# Nanobody replacements at the interface with a DUF7344 domain-containing protein

The target is a DUF7344 domain-containing protein.

Target sequence: MAIDPSSSEESAIDRWDRLHEILASQERRMIIYSLMDVPKERRIPLPDAAMTPESSWDQQRTSTRLRHHHLPKLVDAGYIRWESDPFCVQRGPRFAEVETMFDLIHDSISQFPKSLITGCEIYEKLYHDDR

Starting nanobody, numbered sequentially: QVQLVESGGGLVQAGGSLRLSCAASGRTSDISEVGWFRQAPGKERDIVAAILFLNDLTYYADSVKGRFTISRDNAKNTVYLQMNSLKPEDTAVYYCNAYLRIYGTLLSSYSWGQGTQVTVSS

The predicted pose of the binder on its target:
């Protein structure tokens, strides 16, 4: 059946679909990279972990998007856990799935065409550092 | 293979200021975060402040918020801890710590400095 509530496991296809959905947001990507760059048990503050220095002025709107959209998606995928007070995030039980993908993207960033780099602060930093 | 050297410690009166420096050398491109930790006699080593290099995200222990500021100078491979309004309770050995992430390997490690003494007198 396409939807079977008695199924105990997601397929690899379902896990890939979740991973690609997570990739489709800069704020979610930023959270993942922030968590990769600290020790694995570290709890890091929100909304800051989802922001760049250029976007830090919009903390209230970012916090609203995180609470109501991004954090639920990341939790549902098993990639993070989060708390409301203090507002913070840490790695979830399936973090290794997204970590592996982002590790490979980081390591290979110099191979990406400039259309995927220019204008994206995170990837511009990675691209210029990886020579 | 990252080496860290702390400096800037010393004796200061309560209410005074010090600036600690953590100079990094070696494979500094592997550093993803630098933190300052402190250890008072008979106590565990506790985090004081840290700065994530990816987005300059900083965080502070509650006991130092508003008094201490962590910052970095990439050109000098140096991270600073500006300590203002110092209290006798801030007396400790201060350690710099680098978290190293080696992308493409899934490996990580730590590097610690030797520590610098900060003593705050009444």
């Amino acid at each position: 059946m396409a939807i079977d509530p008695s199924s105990s496991e997601e397929s690899a296809i379902d896990r890939w679909d979740r991973l690609h959905e997570i990739l489709a947001s800069q704020e979610r990507r930023m959270i993942i990279y922030s968590l990769m760059d600290v020790p694995k048990e570290r709890r890091i503050p929100l909304p800051d972990a989802a922001m760049t220095p250029e976007s830090s002025w919009d903390q209230q709107r970012t916090s609203t998007r995180l609470r109501h959209h991004h954090l639920p998606k990341l939790v549902d995928a098993g990639y993070i856990r989060w708390e409301s007070d203090p507002f913070c995030v840490q790695r979830g039980p399936r973090f290794a799935e997204v970590e592996t993908m982002f590790d490979l993207i980081h390591d290979s960033i110099s191979q990406f065409p400039k259309s995927l780099i220019t204008g994206c602060e995170i990837y511009e930093k990675l691209y210029h550092d990886d020579r | 293979q990252v080496q860290l050297v702390e400096s800037g410690g010393g004796l200061v009166q309560a209410g005074g200021s010090l600036r600690l420096s953590c100079a990094a050398s070696g494979r500094t491109s592997d550093i993803s975060e630098v933190g300052w930790f402190r250890q008072a006699p008979g106590k565990e080593r506790d985090i004081v402040a840290a700065i994530l290099f990816l987005n300059d995200l900083t965080y502070y222990a509650d006991s130092v918020k508003g008094r201490f500021t962590i910052s970095r100078d990439n050109a000098k491979n140096t991270v600073y801890l500006q300590m203002n309004s110092l209290k006798p309770e801030d007396t400790a050995v201060y350690y710099c710590n680098a978290y190293l992430r080696i992308y493409g390997t899934l490996l990580s490690s730590y590097s610690w400095g030797q520590g610098t003494q900060v003593t705050v007198s009444s």

All structures and binding effects described here are computed, and none is measured.

## CDR1, CDR3 and the surface around target Asp37 and Asp103

Step 1, S32P/R101N/G104N, is predicted to weaken binding greatly. In the starting binder, Ser32 hydrogen-bonds to the backbone of target Asp37, Arg101 forms salt bridges with target Glu99 and Asp103, and the Gly104 backbone bonds to that same Asp103. The variant cannot be placed reliably. Losing the hydroxyl and the positive charge may both matter, but their effects are not separated.

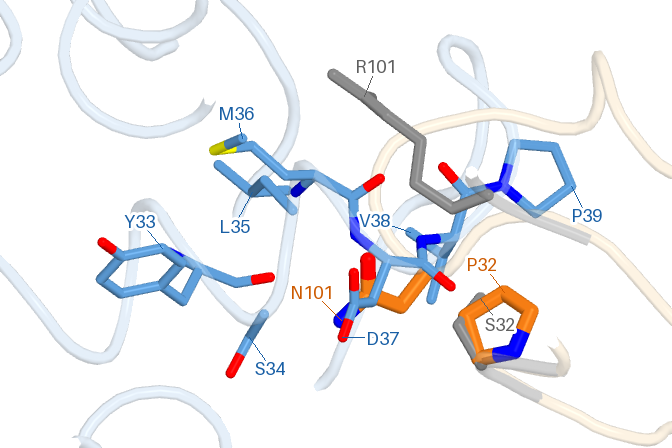
R101N and S32P laid onto the earlier pose near target Met36 and Asp37, with old side chains gray, new ones orange and target residues blue. Here and below, any dashes link polar atoms that lie close in one sampled model; the text counts only contacts that most of the models share.

Step 2, Y99F/G104S, is expected to reduce affinity. Binder Phe99 keeps the tyrosine's contacts with target Asp37, Val38 and Pro39, while Ser104 retains the backbone bond and also reaches target Asp107. These contacts do not explain the decline.

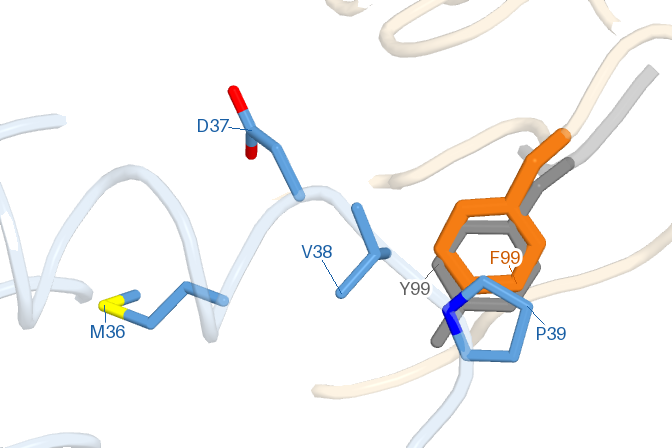
Y99F beside target Asp37, Val38 and Pro39.

In step 3, S32M/Y59E/Y99F sharply lowers predicted affinity and leaves the binding mode uncertain. Methionine cannot make binder Ser32's side-chain hydrogen bond, and Tyr59 has no stable target contact to lose. Crowding at position 32 or an added charge facing an acidic target could contribute.

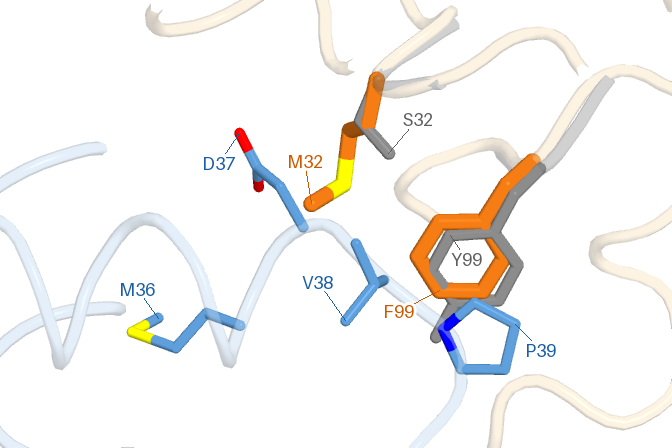
Y99F and S32M laid onto the earlier pose near target Asp37 and Pro39.

Step 4 tries E33P/G104M, and modelled binding is much weaker, with no dependable complex. Proline removes binder Glu33's salt bridge to target Arg42, and both replacements may restrict the shapes the backbone can adopt.

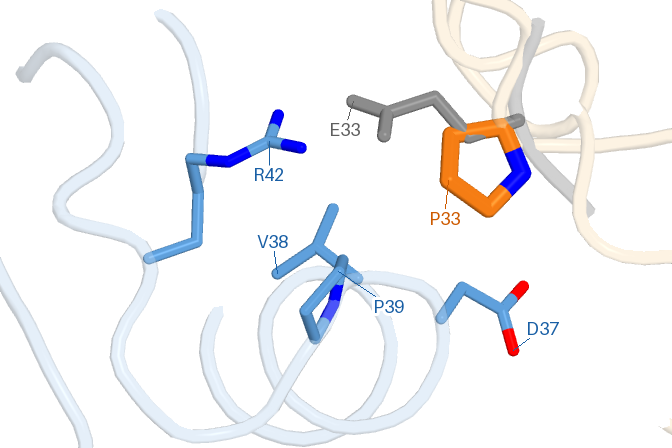
E33P laid onto the earlier pose beside target Val38 and Arg42.

Step 5, R101N/G104P, is also expected to reduce affinity severely, and the binder's placement is unresolved. Short, neutral asparagine cannot reproduce binder Arg101's salt bridges, and proline has no backbone NH to offer target Asp103.

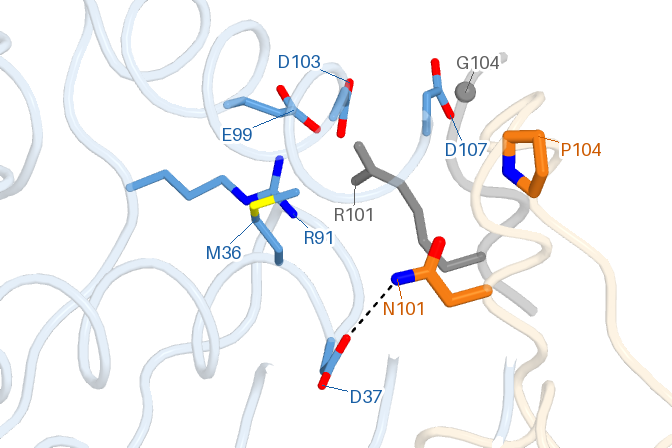
R101N and G104P near target Glu99 and Asp103.

In step 6, Y99M alone is predicted to weaken binding greatly. No reliable arrangement emerges, which suggests that a flexible chain substitutes poorly for the flat ring lying against target Asp37, Val38 and Pro39.

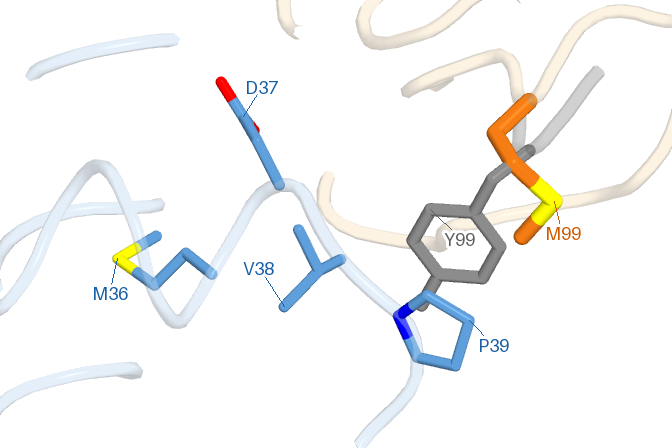
Y99M beside target Asp37, Val38 and Pro39.

Step 7 isolates G104P, which lowers computed affinity. Binder Pro104 only grazes target Asp103, and the backbone bond is gone. Its neighbours shift too: Arg101 trades its salt bridge with target Glu99 for one with target Asp37, and Tyr103 loses its hydrogen bond to that aspartate. The penalty is smaller than in step 5, implying that R101N adds its own cost there.

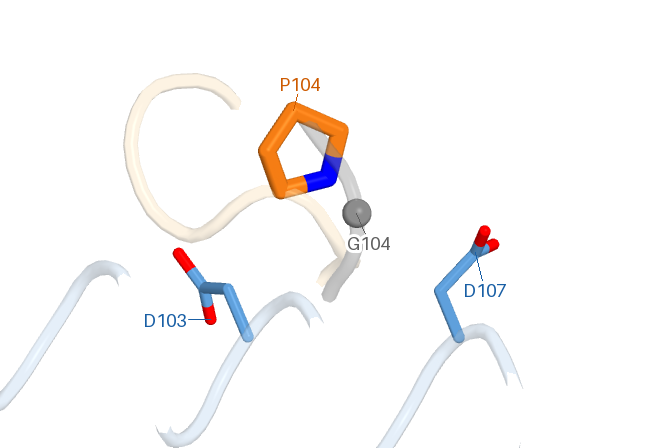
G104P near target Asp103 and Asp107.

With Y99Q in step 8, expected affinity falls steeply, again without a trustworthy complex. Neither polar glutamine nor hydrophobic methionine stands in for binder Tyr99, so its aromatic ring probably matters. The starting design remains the running best.

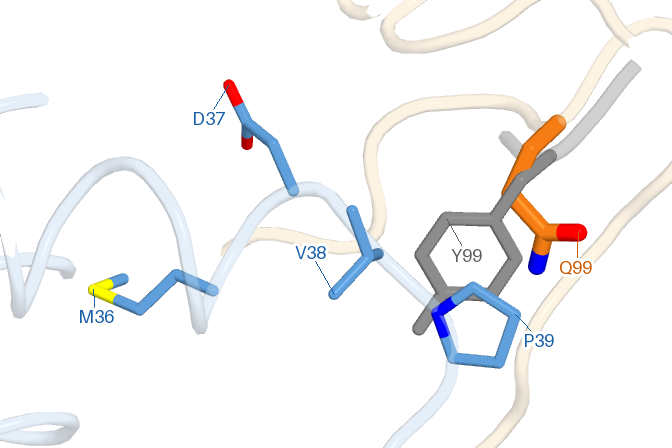
Y99Q beside target Asp37, Val38 and Pro39.

## CDR2 and the target loop from Arg42 to Pro45

Step 9, Y59T, is predicted to strengthen binding and becomes the running best. Binder Thr59 rests against target Pro45, whereas the tyrosine has no lasting contact, and binder Asn55 gains a hydrogen bond to the backbone of target Asp48. The benefit may come from how CDR2 settles against this surface.

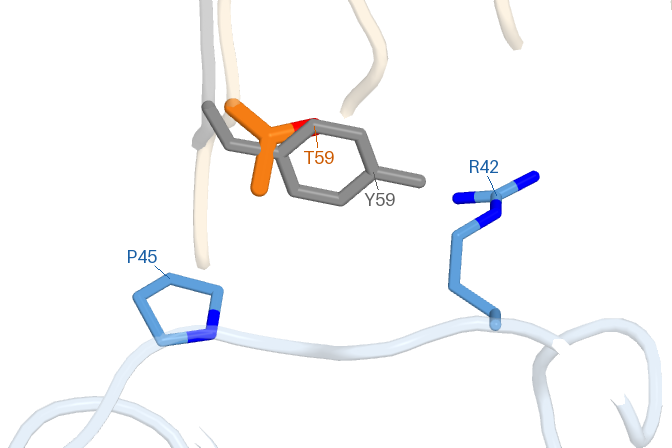
Y59T near target Arg42 and Pro45.

Step 10 adds E33Y/F53V/N55D, and predicted binding weakens drastically. In the running best, Glu33 pairs with target Arg42, Phe53 brushes target Lys125, and Asn55 hydrogen-bonds to target Ser34 and the backbones of target Asp48 and Met51. The variant has no credible placement. Plausible causes include the lost salt bridge and an aspartate that cannot donate hydrogen bonds and brings negative charge near target Asp48.

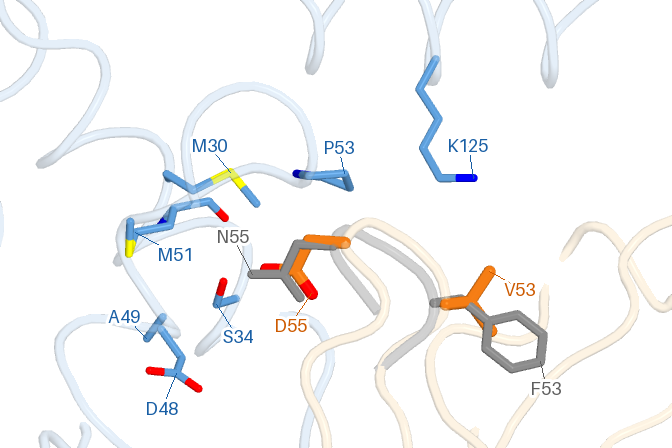
N55D and F53V laid onto the earlier pose near target Ser34, Asp48, Met51 and Lys125.

Step 11, D56N/T59Y/Y110E, is expected to enhance affinity and is carried forward. The restored binder Tyr59 now hydrogen-bonds to target Arg42 and lies against it, Ile44 and Pro45. Binder Glu33 gains contact with target Val38, and Arg101 with target Glu99, although binder Asn55 loses its bonds to target Ser34 and Asp48.

Binder Asn56 gives up the aspartate's faint contact with target Pro53, and Glu110 only skims target Pro39, against which the tyrosine used to rest. Since Tyr59 is unengaged in the starting design, these two replacements may help indirectly by changing how the binder sits. Neither can be credited alone.

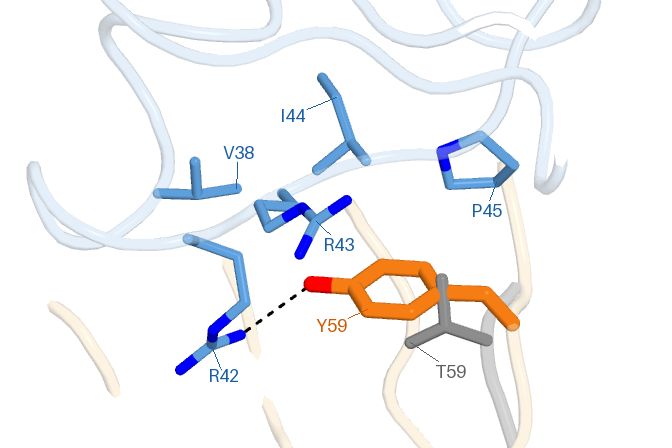
T59Y beside target Arg42, Ile44 and Pro45.

In step 12, E33V/Y59Q leaves predicted affinity about unchanged, and the running best stands. Binder Val33 keeps contact with target Val38 but loses the salt bridge. Binder Gln59 still touches target Pro45 and bonds to the backbone of target Arg43 in place of Arg42, while Asn55 regains its bond to target Ser34. Either the new bonds compensate or the salt bridge contributes little, so its loss need not explain steps 4 and 10.

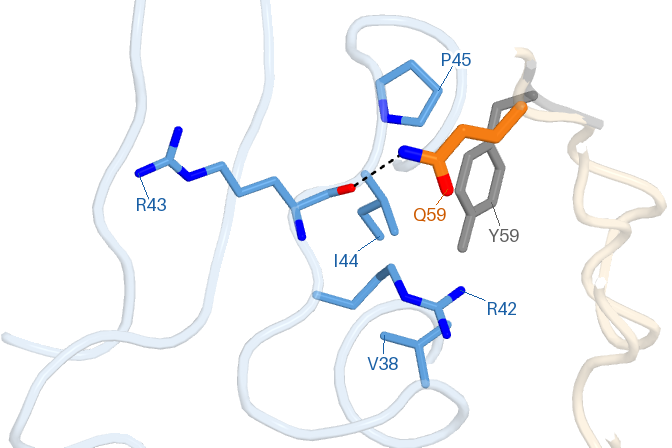
Y59Q beside target Arg42, Arg43 and Pro45.

## CDR contacts along the target helices

Step 13, S32V/Y103D, is predicted to weaken binding greatly. Binder Val32 still touches target Asp37 but lacks the serine's hydrogen bond. Binder Tyr103 lies against target Met36, Asp103 and His106 and bonds to Asp37, whereas the aspartate replacing it loses all of this and sits near the like-charged target Asp130. Lost surface contact and repulsion are likely costs, though S32V may share responsibility.

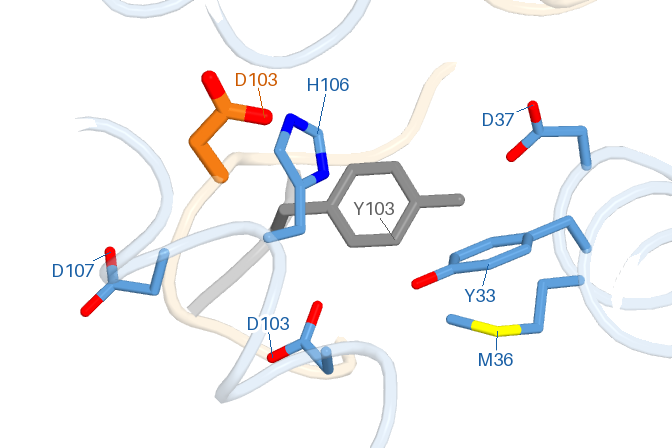
Y103D among target Met36, Asp37, Asp103 and His106.

For step 14, L57W/Y59F, the computation gives reduced affinity. Binder Leu57 contacts target Pro45, Asp48 and Ala49. Tryptophan exchanges the Ala49 contact for target Ile44 and adds a hydrogen bond to Asp48. Binder Phe59, however, retains only target Pro45. The loss of hydrogen bonding at position 59, which glutamine preserves in step 12, may outweigh what the larger ring gains.

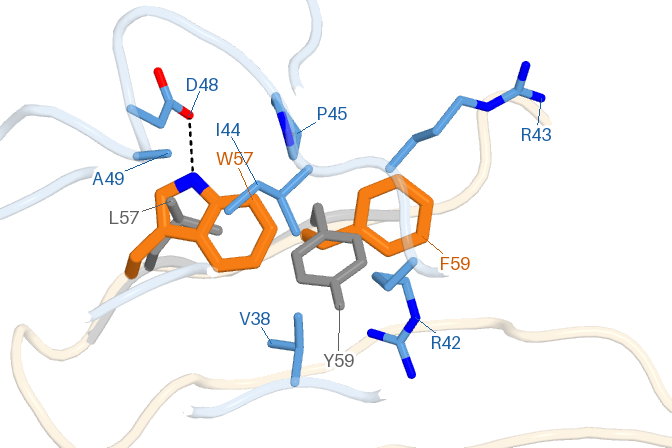
L57W and Y59F near target Arg42, Ile44, Pro45 and Asp48.

Step 15, S32D/L57N/Y59G, brings a large drop in expected affinity, and no convincing complex forms. The replacements strip much of the binder's nonpolar surface around target Pro45 and introduce a carboxylate beside target Asp37. Either change could be costly.

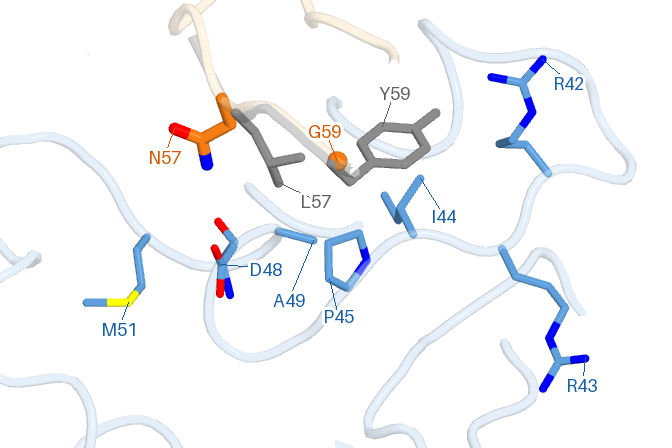
Y59G and L57N laid onto the earlier pose near target Arg42, Pro45 and Asp48.

Step 16, N55I/L100S, is predicted to strengthen binding and becomes the running best. Before the replacement, binder Asn55 makes only glancing contacts with target Met30, Ser34, Asp48, Ala49 and Met51. Ile55 settles against Ala49, a natural partner for a nonpolar side chain. Binder Glu110 also closes onto target Pro39, while Leu54 loses target Met30. Neither leucine nor serine at binder position 100 contacts the target consistently, but an effect on CDR3 shape is possible, so the gain belongs to the pair.

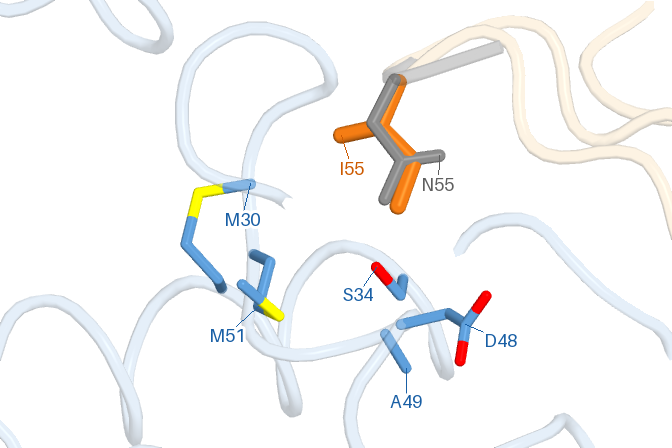
N55I near target Met30, Asp48, Ala49 and Met51.

## The whole interface

The overall best design carries N55I/D56N/L100S/Y110E, with Tyr59 restored. It is predicted to bind much more strongly than the start, and its interface is modelled with confidence.

Final sequence: QVQLVESGGGLVQAGGSLRLSCAASGRTSDISEVGWFRQAPGKERDIVAAILFLINLTYYADSVKGRFTISRDNAKNTVYLQMNSLKPEDTAVYYCNAYSRIYGTLLSSESWGQGTQVTVSS

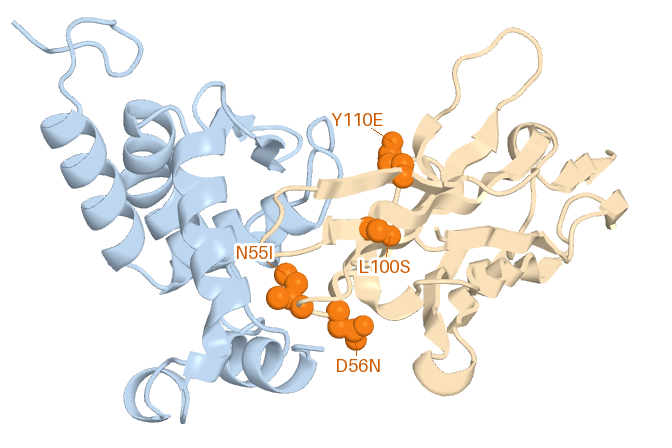
The final complex, with the target pale blue, the binder pale orange and side chains that differ from the start as orange spheres.

The predictions favor a CDR3 with tyrosine at position 99 against target Asp37, Val38 and Pro39, and glycine at 104 bonding through its backbone to target Asp103. Single replacements support both. They also favor a long, positive side chain at 101 for target Glu99 and Asp103. Combined replacements point less directly to tyrosine at binder position 103 and a small hydrogen-bonding serine at 32.

In CDR2, the favored binder offers aliphatic side chains at 55 and 57 to target Ala49 and Pro45, and a side chain at 59 that both touches and hydrogen-bonds to the target's Arg42 loop. Binder Tyr59 with Glu33 serves about as well as Gln59 with Val33. Positions 56, 100 and 110 accept polar replacements in the combinations tried.

The predictions argue against removing the ring at binder position 99 or placing proline at 104. With less certainty about individual causes, they also disfavor proline at 32 or 33, loss of the charge at 101, and aspartate at 32, 55 or 103, where the target already presents acidic side chains.